Biochemist: The target is a bacterial RNA 2',3'-cyclic phosphodiesterase: MNESLRLFFAIEVPEETRNEIARFGETLDRSWKPSRPGQLHITLAFMGAVPPEELEKVMKAGEEAASRLAGFSVSLSDTEVFPETGEPRVLYAQVDGGQPLFDLATNLRQQLASLADNKKVKPHLTLARNRGVRSARRVLRKFRGNWEVAEFVLFKSVLTSDGANHEALQRFKLSGTAG

The starting binder is a nanobody, numbered sequentially along its chain: QVQLQESGGGLVQAGGSLRLSCAASGRTSSIDYMGWYRQAPGKEREFVATINRGGGALYADSVKGRFTISRDNAKNTVYLQMNSLKPEDTAVYYCAAVDDDDPYFDGAGEDDYAYWGQGTQVTVSS

Here is the predicted structure of the unmutated complex.
Amino acid sequence: MNESLRLFFAIEVPEETRNEIARFGETLDRSWKPSRPGQLHITLAFMGAVPPEELEKVMKAGEEAASRLAGFSVSLSDTEVFPETGEPRVLYAQVDGGQPLFDLATNLRQQLASLADNKKVKPHLTLARNRGVRSARRVLRKFRGNWEVAEFVLFKSVLTSDGANHEALQRFKLSGTAG
Amino acid sequence: QVQLQESGGGLVQAGGSLRLSCAASGRTSSIDYMGWYRQAPGKEREFVATINRGGGALYADSVKGRFTISRDNAKNTVYLQMNSLKPEDTAVYYCAAVDDDDPYFDGAGEDDYAYWGQGTQVTVSS
């Protein structure tokens, strides 16, 4: 039986930064459901329904993108909410990885245009989601997180009643030449 | 905003078929993913099927081969064709949708869906 795969490429968050975010999550009021530390990631490309026969194409796109880019730095900055007006649904940290981060996400999405979402590239780290209450409040915080990205991961996502579970299928080391 | 209205539920004998519809109204040009979830009495709500704008579909293991999700983008409507129905398919079926302009959707299950319908009852008798 052919089962479509729910896949995404992402950058993992280092343990120190995950711990900082976990401590922040403990300070949120009950209107917010904090992200689980093991699920923290920065999405590069999301592919909601990939036929299994296309998995090799996805793997090759990861290898090609990794070969074009050297490792680069990312940092977290201010918190924000989405949508910016009305009732917020997502509390996130902005991610600054410069042109390299944007190029990596764009490259993957362009190679996989028939499979990946056409959403705008907007690097972010989801911190919490609104539990469905009107009174969820914007929370201001500036994180110290700063690290070098040397690889990214292809994850398989499985939807359960408790949310999505992520399984790493492959890791791709950035092996390009610094320009 | 977007409103979702399910229809097509009802009572059917085991082995029978039903076709659910979910019509979206409002700012429907912003809809990307649409899907179906269900909740049986005394159980947690569970994933049934999802479909993206391009027609890529994903199914729960329990319904594969029996249920088919499809969508008509011109009508802003998603369908769930349910064949070979079993008593364990008895549940309230909910339609859900995600905005196309939500760059923060990362596939984290039902928490990602911004819009939900009120549900339609499907009852499968033995």

Where does it sit?

Structural biologist: Its CDR3 lies against the target's aromatic Phe46, Phe82 and Tyr92 and basic Arg89 and Arg129. CDR1 meets target Phe46 and Gly48, and CDR2 meets target Ser4 and Arg6. All structures and binding changes here are computed, with no measurement to confirm them. Each mutant is compared with the template, the best design so far.

Biochemist: What is the expected outcome of D106E?

Structural biologist: Binding is likely impaired. In CDR3, Asp106 forms a salt bridge with target Arg129. Glutamate keeps the charge and adds a methylene, yet the mutant has no reliable pose, so charge alone seems insufficient in this template.

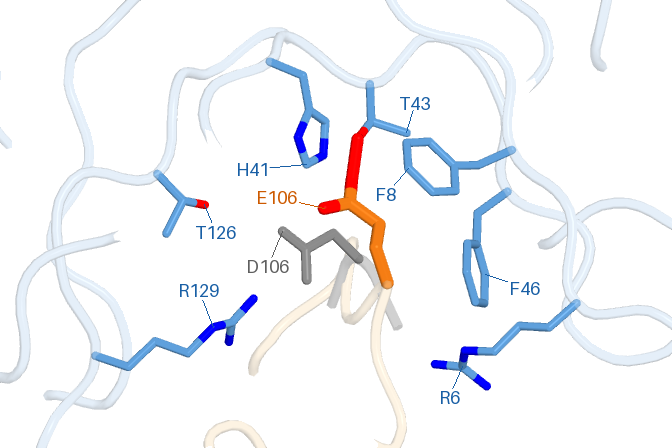
D106E near target His41, Thr43 and Arg129, with the old side chain gray, the new one orange and target residues blue. In every panel, a dashed line is a polar contact in that particular model; some don't hold up in repeat predictions, and the text doesn't count them.

Biochemist: Is the mutant with D99T, D101G and D106G a better binder?

Structural biologist: No, it is predicted to be poorer. These CDR3 substitutions remove the carboxylates that pair Asp99 with target Arg89 and Asp106 with target Arg129, while Asp101 only grazes target Phe82. No dependable pose emerges. Lost charge pairing and a floppier loop are both plausible causes.

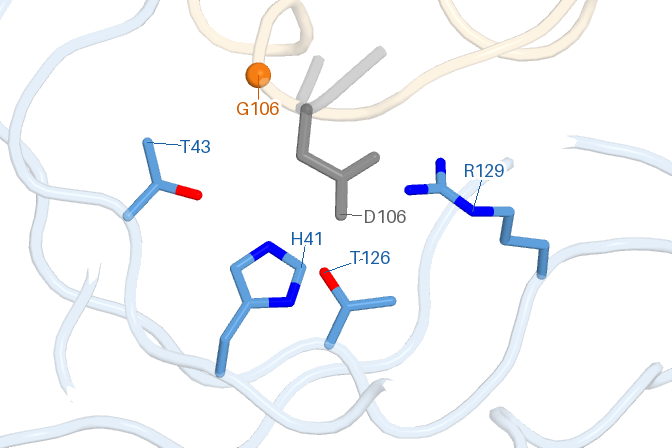
D106G beside target His41, Thr43, Thr126 and Arg129.

Biochemist: True or false: D106G, G107D and G109D together would outperform the template.

Structural biologist: False, they are expected to underperform. The binder again gives up Asp106's salt bridge. Gly107, whose backbone hydrogen-bonds to target Arg6, and Gly109, lightly against target Arg6, Leu159 and Ala164, both acquire side chains. That may crowd the loop, but the new placement is uncertain.

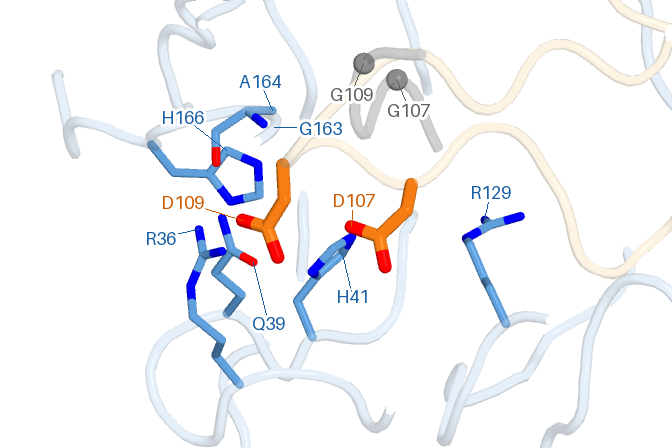
G107D and G109D laid onto the earlier design's pose, near target Gln39, His41 and Ala164.

Biochemist: Might D106Q with G107M and A108Y bind more poorly?

Structural biologist: Yes, poorer binding is expected. Binder position 106 loses its charge opposite target Arg129, and bulky residues replace Gly107 and Ala108 beside target Arg6. Without a trustworthy pose, I cannot separate charge from crowding.

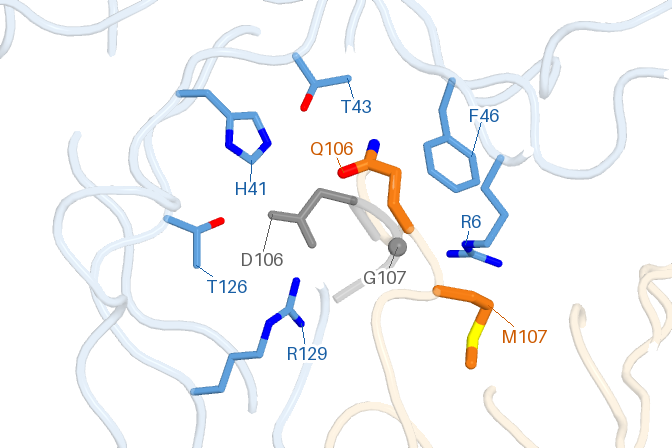
D106Q and G107M near target Arg6, Phe46 and Arg129.

Biochemist: How does predicted affinity change with Y33L, A57L and D111K?

Structural biologist: Predicted affinity falls. In the template, Tyr33 of CDR1 rests on target Phe46 and Gly48, the backbone of CDR2's Ala57 bonds to target Ser4, and Asp111 of CDR3 pairs with target Lys33. The mutant cannot be placed reliably. Losing an aromatic ring could hurt, as could setting lysine against lysine.

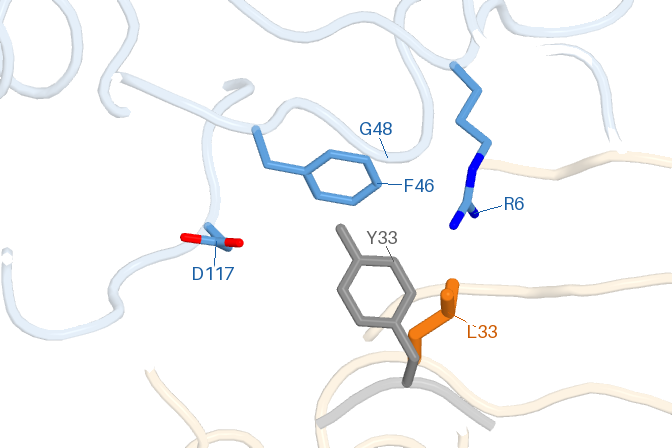
Y33L beside target Phe46, Gly48 and Asp117.

Biochemist: What should we expect from Y33W with Y104F?

Structural biologist: Binding is likely improved, and this becomes the template. Binder Trp33 still lies on target Phe46 and Gly48, without tyrosine's hydrogen bond to the Gly48 backbone. In CDR3, Phe104 gives up hydrogen bonds to target Tyr92 and Lys122, but stays against both, along with Phe82 and His124, and adds Val90. Binder Asp32 loses its salt bridge to target Lys119. Aromatic packing may matter more here than those polar links, though neither substitution can be credited alone.

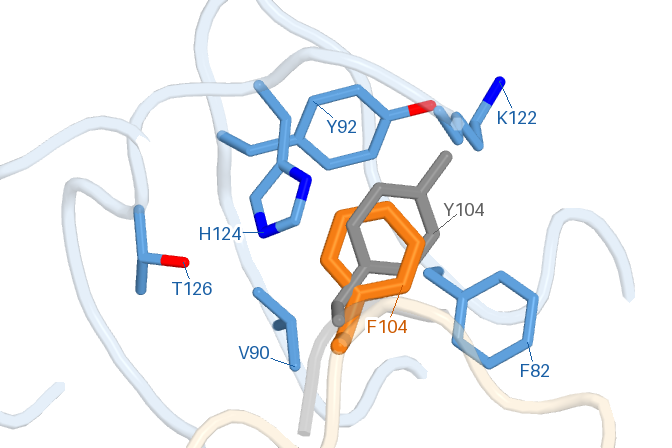
Y104F among target Phe82, Val90, Tyr92, Lys122 and His124.

Biochemist: Does A108D with E110P make a better binder than this new template?

Structural biologist: No, they are predicted to be on par, so the template stays. Binder Ala108 makes only glancing contacts, whereas Asp108 gains a salt bridge to target Arg129 and a backbone hydrogen bond to target Gln39. Binder position 110 just brushes target Gly163 either way. Added contacts need not bring a net gain.

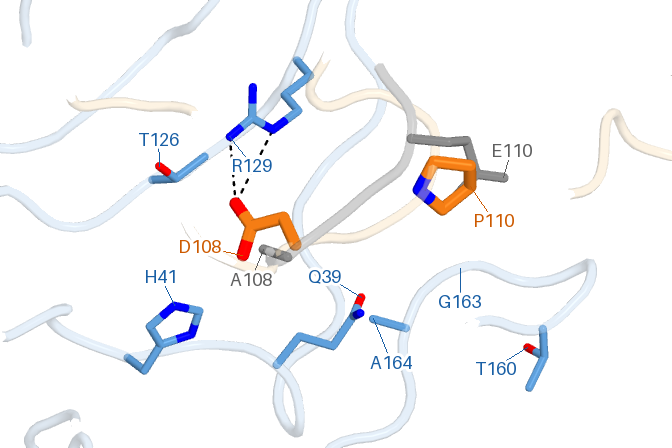
A108D and E110P near target Gln39, Arg129 and Gly163.

Biochemist: True or false: N52Y with F104D would outperform the template.

Structural biologist: False, it is predicted to underperform. The binder adopts a different pose, with Asp104 hydrogen-bonding to target His166, away from the aromatic pocket that Phe104 fills. Position 52 in CDR2 is marginal before and after. A small, charged side chain probably suits that pocket poorly, although the two substitutions are not separated.

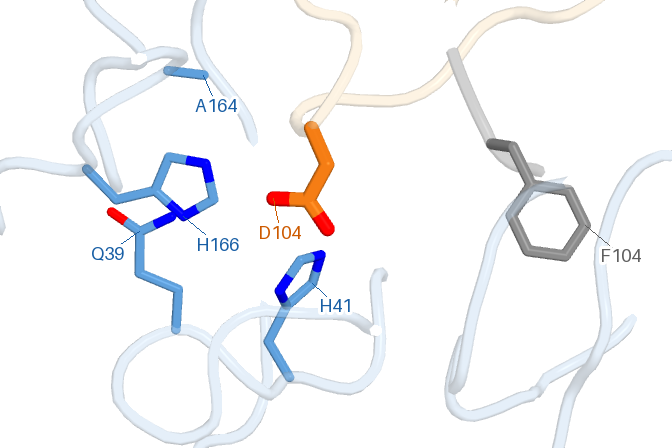
F104D with the old binder laid onto the new pose, near target Gln39, His41 and His166.

Biochemist: Might D102E with P103L weaken binding?

Structural biologist: Yes, weaker binding is expected. In CDR3, Glu102 keeps the salt bridge to target Arg89 but loses a backbone bond to target Lys119. Pro103 sits against target Lys122, which Leu103 only skims, and binder Trp33 comes off target Phe46. New polar contacts elsewhere apparently do not compensate. Proline's rigidity may help shape this loop.

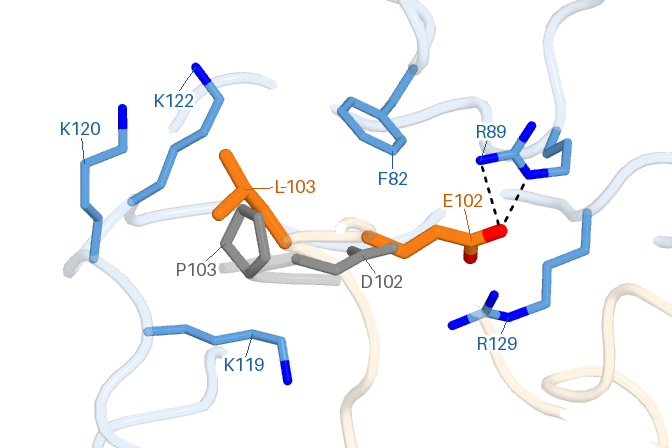
D102E and P103L near target Phe82, Arg89 and Lys122.

Biochemist: Describe the effect of W33Y, F104Y and E110P on affinity.

Structural biologist: Predicted affinity falls sharply. The restored tyrosines occupy much the same places, but Tyr104 loses packing against target Lys122 while hydrogen-bonding to target Tyr92, and binder Asp106 loses a bond to target Thr43. Some salt bridges return, so the contacts hardly explain so large a drop. Binder Pro110 is peripheral and tolerated alongside A108D, which tentatively points to the reversions.

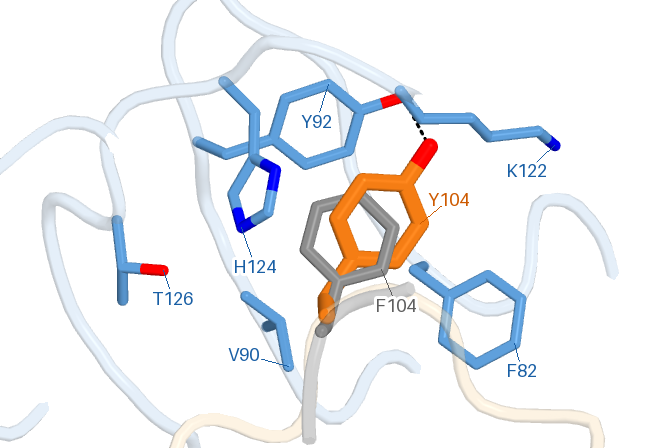
F104Y among target Phe82, Val90, Tyr92 and His124.

Biochemist: What is the outlook for W33L with E110N?

Structural biologist: Binding is likely much impaired. Binder Trp33 covers target Phe46 and Gly48, whereas Glu110 scarcely reaches target Gly163 and Ala164. No convincing pose emerges. I suspect the missing ring, since both Leu33 mutants fare worse, but each carries other substitutions.

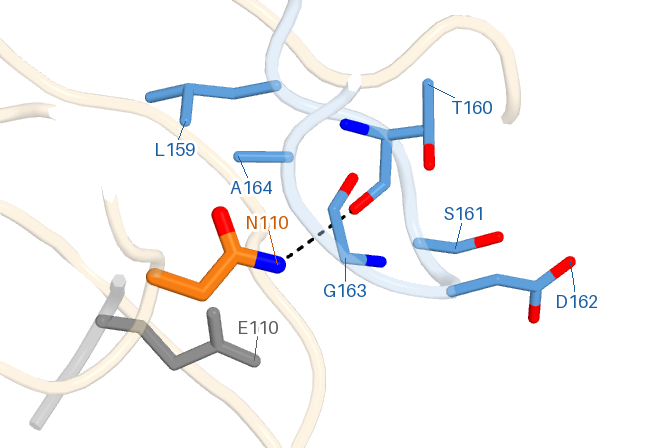
E110N near target Leu159, Asp162, Gly163 and Ala164.

Biochemist: Is the L58N mutant a better binder?

Structural biologist: Yes, it is predicted to be better, and it becomes the template. In CDR2, Leu58 leans on target Ser4, Arg6 and Ala49. Asn58 stays against Arg6 and hydrogen-bonds to it and to the target's Gly48 backbone. This substitution stands alone, and an amide seems to suit these polar partners better than a similarly sized hydrocarbon.

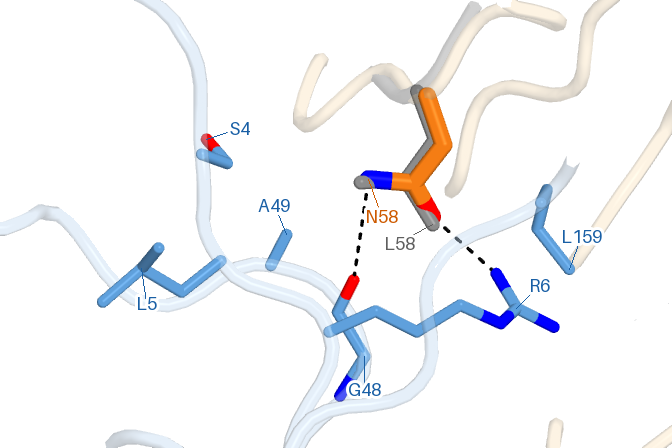
L58N beside target Ser4, Arg6, Gly48 and Ala49.

Biochemist: True or false: D32Y, D106E and A108D would improve on that template.

Structural biologist: False, a tie is predicted, and none is carried forward. In CDR1, Tyr32 replaces a like-charge approach to target Asp117 with packing. Binder position 106 switches its hydrogen bonding from target Thr43 to His124 and Thr126, and binder Asp108 pairs with target Arg129. However, binder Trp33 loses its packing on target Phe46, so gains and losses may cancel.

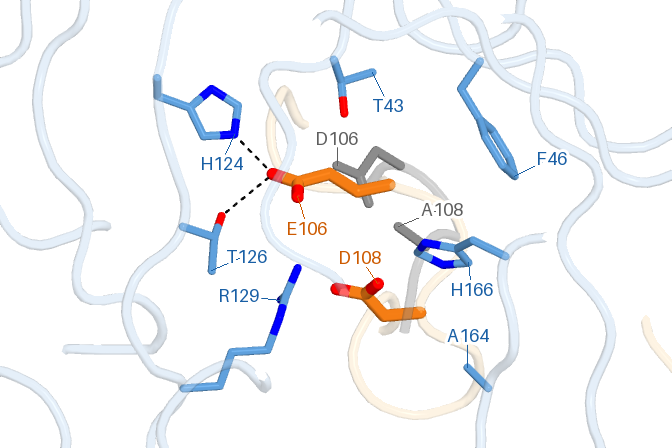
D106E and A108D near target Thr43, His124, Thr126 and Arg129.

Biochemist: Might D106Q alone bind more poorly?

Structural biologist: Yes, that is the prediction. Binder Asp106 both nestles against target Thr43 and hydrogen-bonds to it. Gln106 bonds to target His41, Thr43 and His124, but lacks that packing and the negative charge. Near so many basic residues, neutral hydrogen bonds may be a poor replacement for a carboxylate.

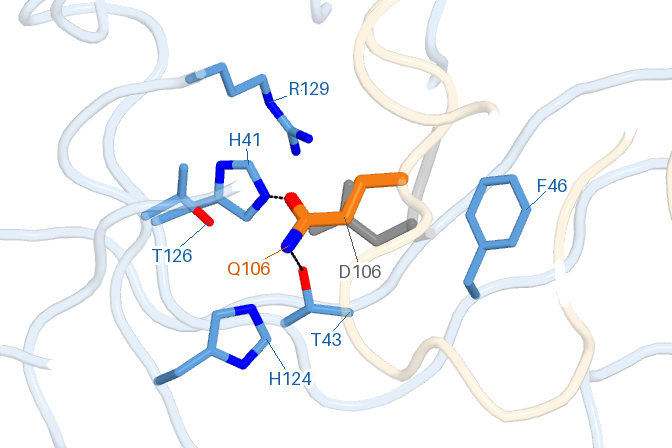
D106Q among target His41, Thr43 and His124.

Biochemist: What happens to affinity with A108D by itself?

Structural biologist: Predicted affinity holds steady, and the template is unchanged. Here binder Ala108 rests on target Phe8 and makes a backbone hydrogen bond to target His166. Asp108 trades both for a salt bridge to target Arg129, apparently an even exchange.

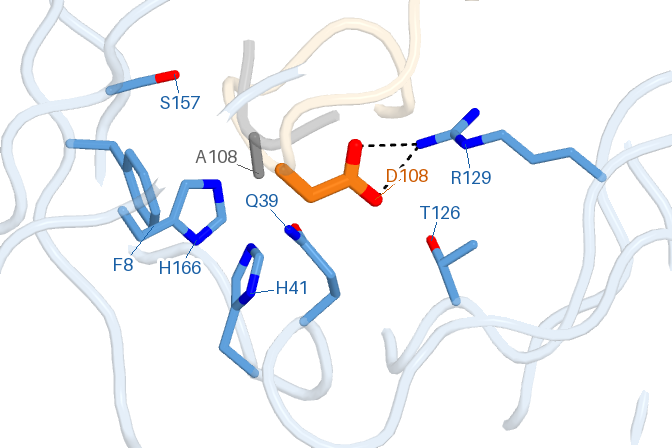
A108D near target Phe8, Arg129 and His166.

Biochemist: What outcome is expected for A57F?

Structural biologist: Binding is likely impaired. Binder Ala57 hardly meets target Ser4 in this template. Phe57 spreads over target Met1, Asn2 and Glu3 and bonds backbone to backbone with Ser4. Meanwhile, binder Trp33 loses contacts with target Phe46 and Asp117, and binder Asn58 loses its bond to target Gly48. Gripping a possibly mobile chain end seems to cost more useful contacts.

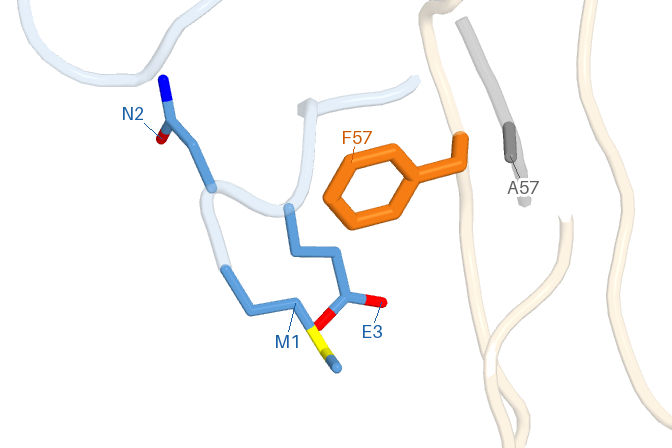
A57F beside target Met1, Asn2 and Glu3.

Biochemist: Do D106E, D112E and A114P together give a better binder?

Structural biologist: Yes, it is predicted to bind better, and all three are kept. The pose shifts. Binder Glu106 retains the contacts with target Thr43, hydrogen-bonds to target His41, lies against Phe46 and reaches Arg6 through its own backbone. Further along CDR3, Glu112 exchanges a backbone bond to target Arg89 for packing and a salt bridge with target Arg129. Pro114 settles onto Arg89, which alanine only grazes. Binder Asn58 loses its hydrogen bond to Arg6. The gain belongs to the combination, since D106E is unfavorable alone in the starting design.

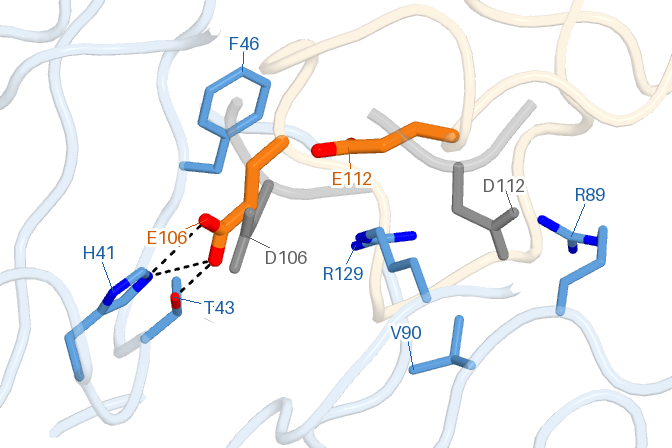
D106E and D112E near target His41, Thr43, Phe46, Arg89 and Arg129.

Biochemist: Which design is best overall?

Structural biologist: That mutant, which is predicted to bind far better than the start. It carries Y33W, L58N, Y104F, D106E, D112E and A114P: QVQLQESGGGLVQAGGSLRLSCAASGRTSSIDWMGWYRQAPGKEREFVATINRGGGANYADSVKGRFTISRDNAKNTVYLQMNSLKPEDTAVYYCAAVDDDDPFFEGAGEDEYPYWGQGTQVTVSS

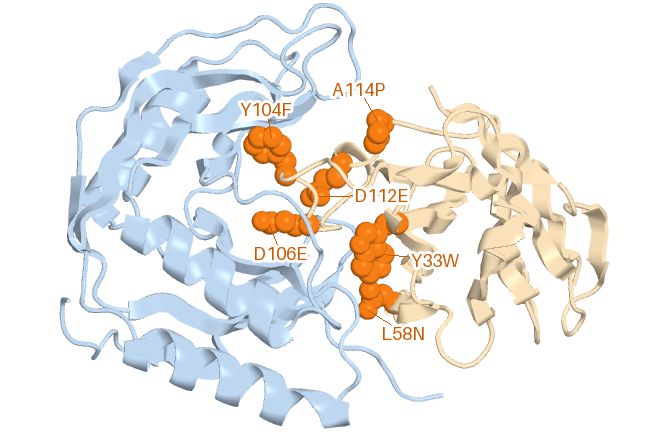
The final complex, with the target pale blue, the binder pale orange and side chains that differ from the start as orange spheres.

Biochemist: So what does this target want from a binder?

Structural biologist: The predictions favor a pair of aromatic anchors: Trp33 on target Phe46 and Gly48, and Phe104 among target Phe82, Val90, Tyr92, Lys122 and His124. They favor a small amide at binder position 58, beside target Arg6 and Gly48. At binder position 106 they prefer an acid, whose best length seems to depend on the surrounding residues. The best design also pairs its Asp102 and Glu112 with target Arg89 and Arg129, and packs with prolines at 103 and 114.

They disfavor phenylalanine at binder position 57 and glutamine at 106. Less certainly, because these come in combinations, they argue against leucine at 33 or 103, aspartate at 104 and replacing Gly107. An added salt bridge or hydrogen bond should always be weighed against the contacts it displaces.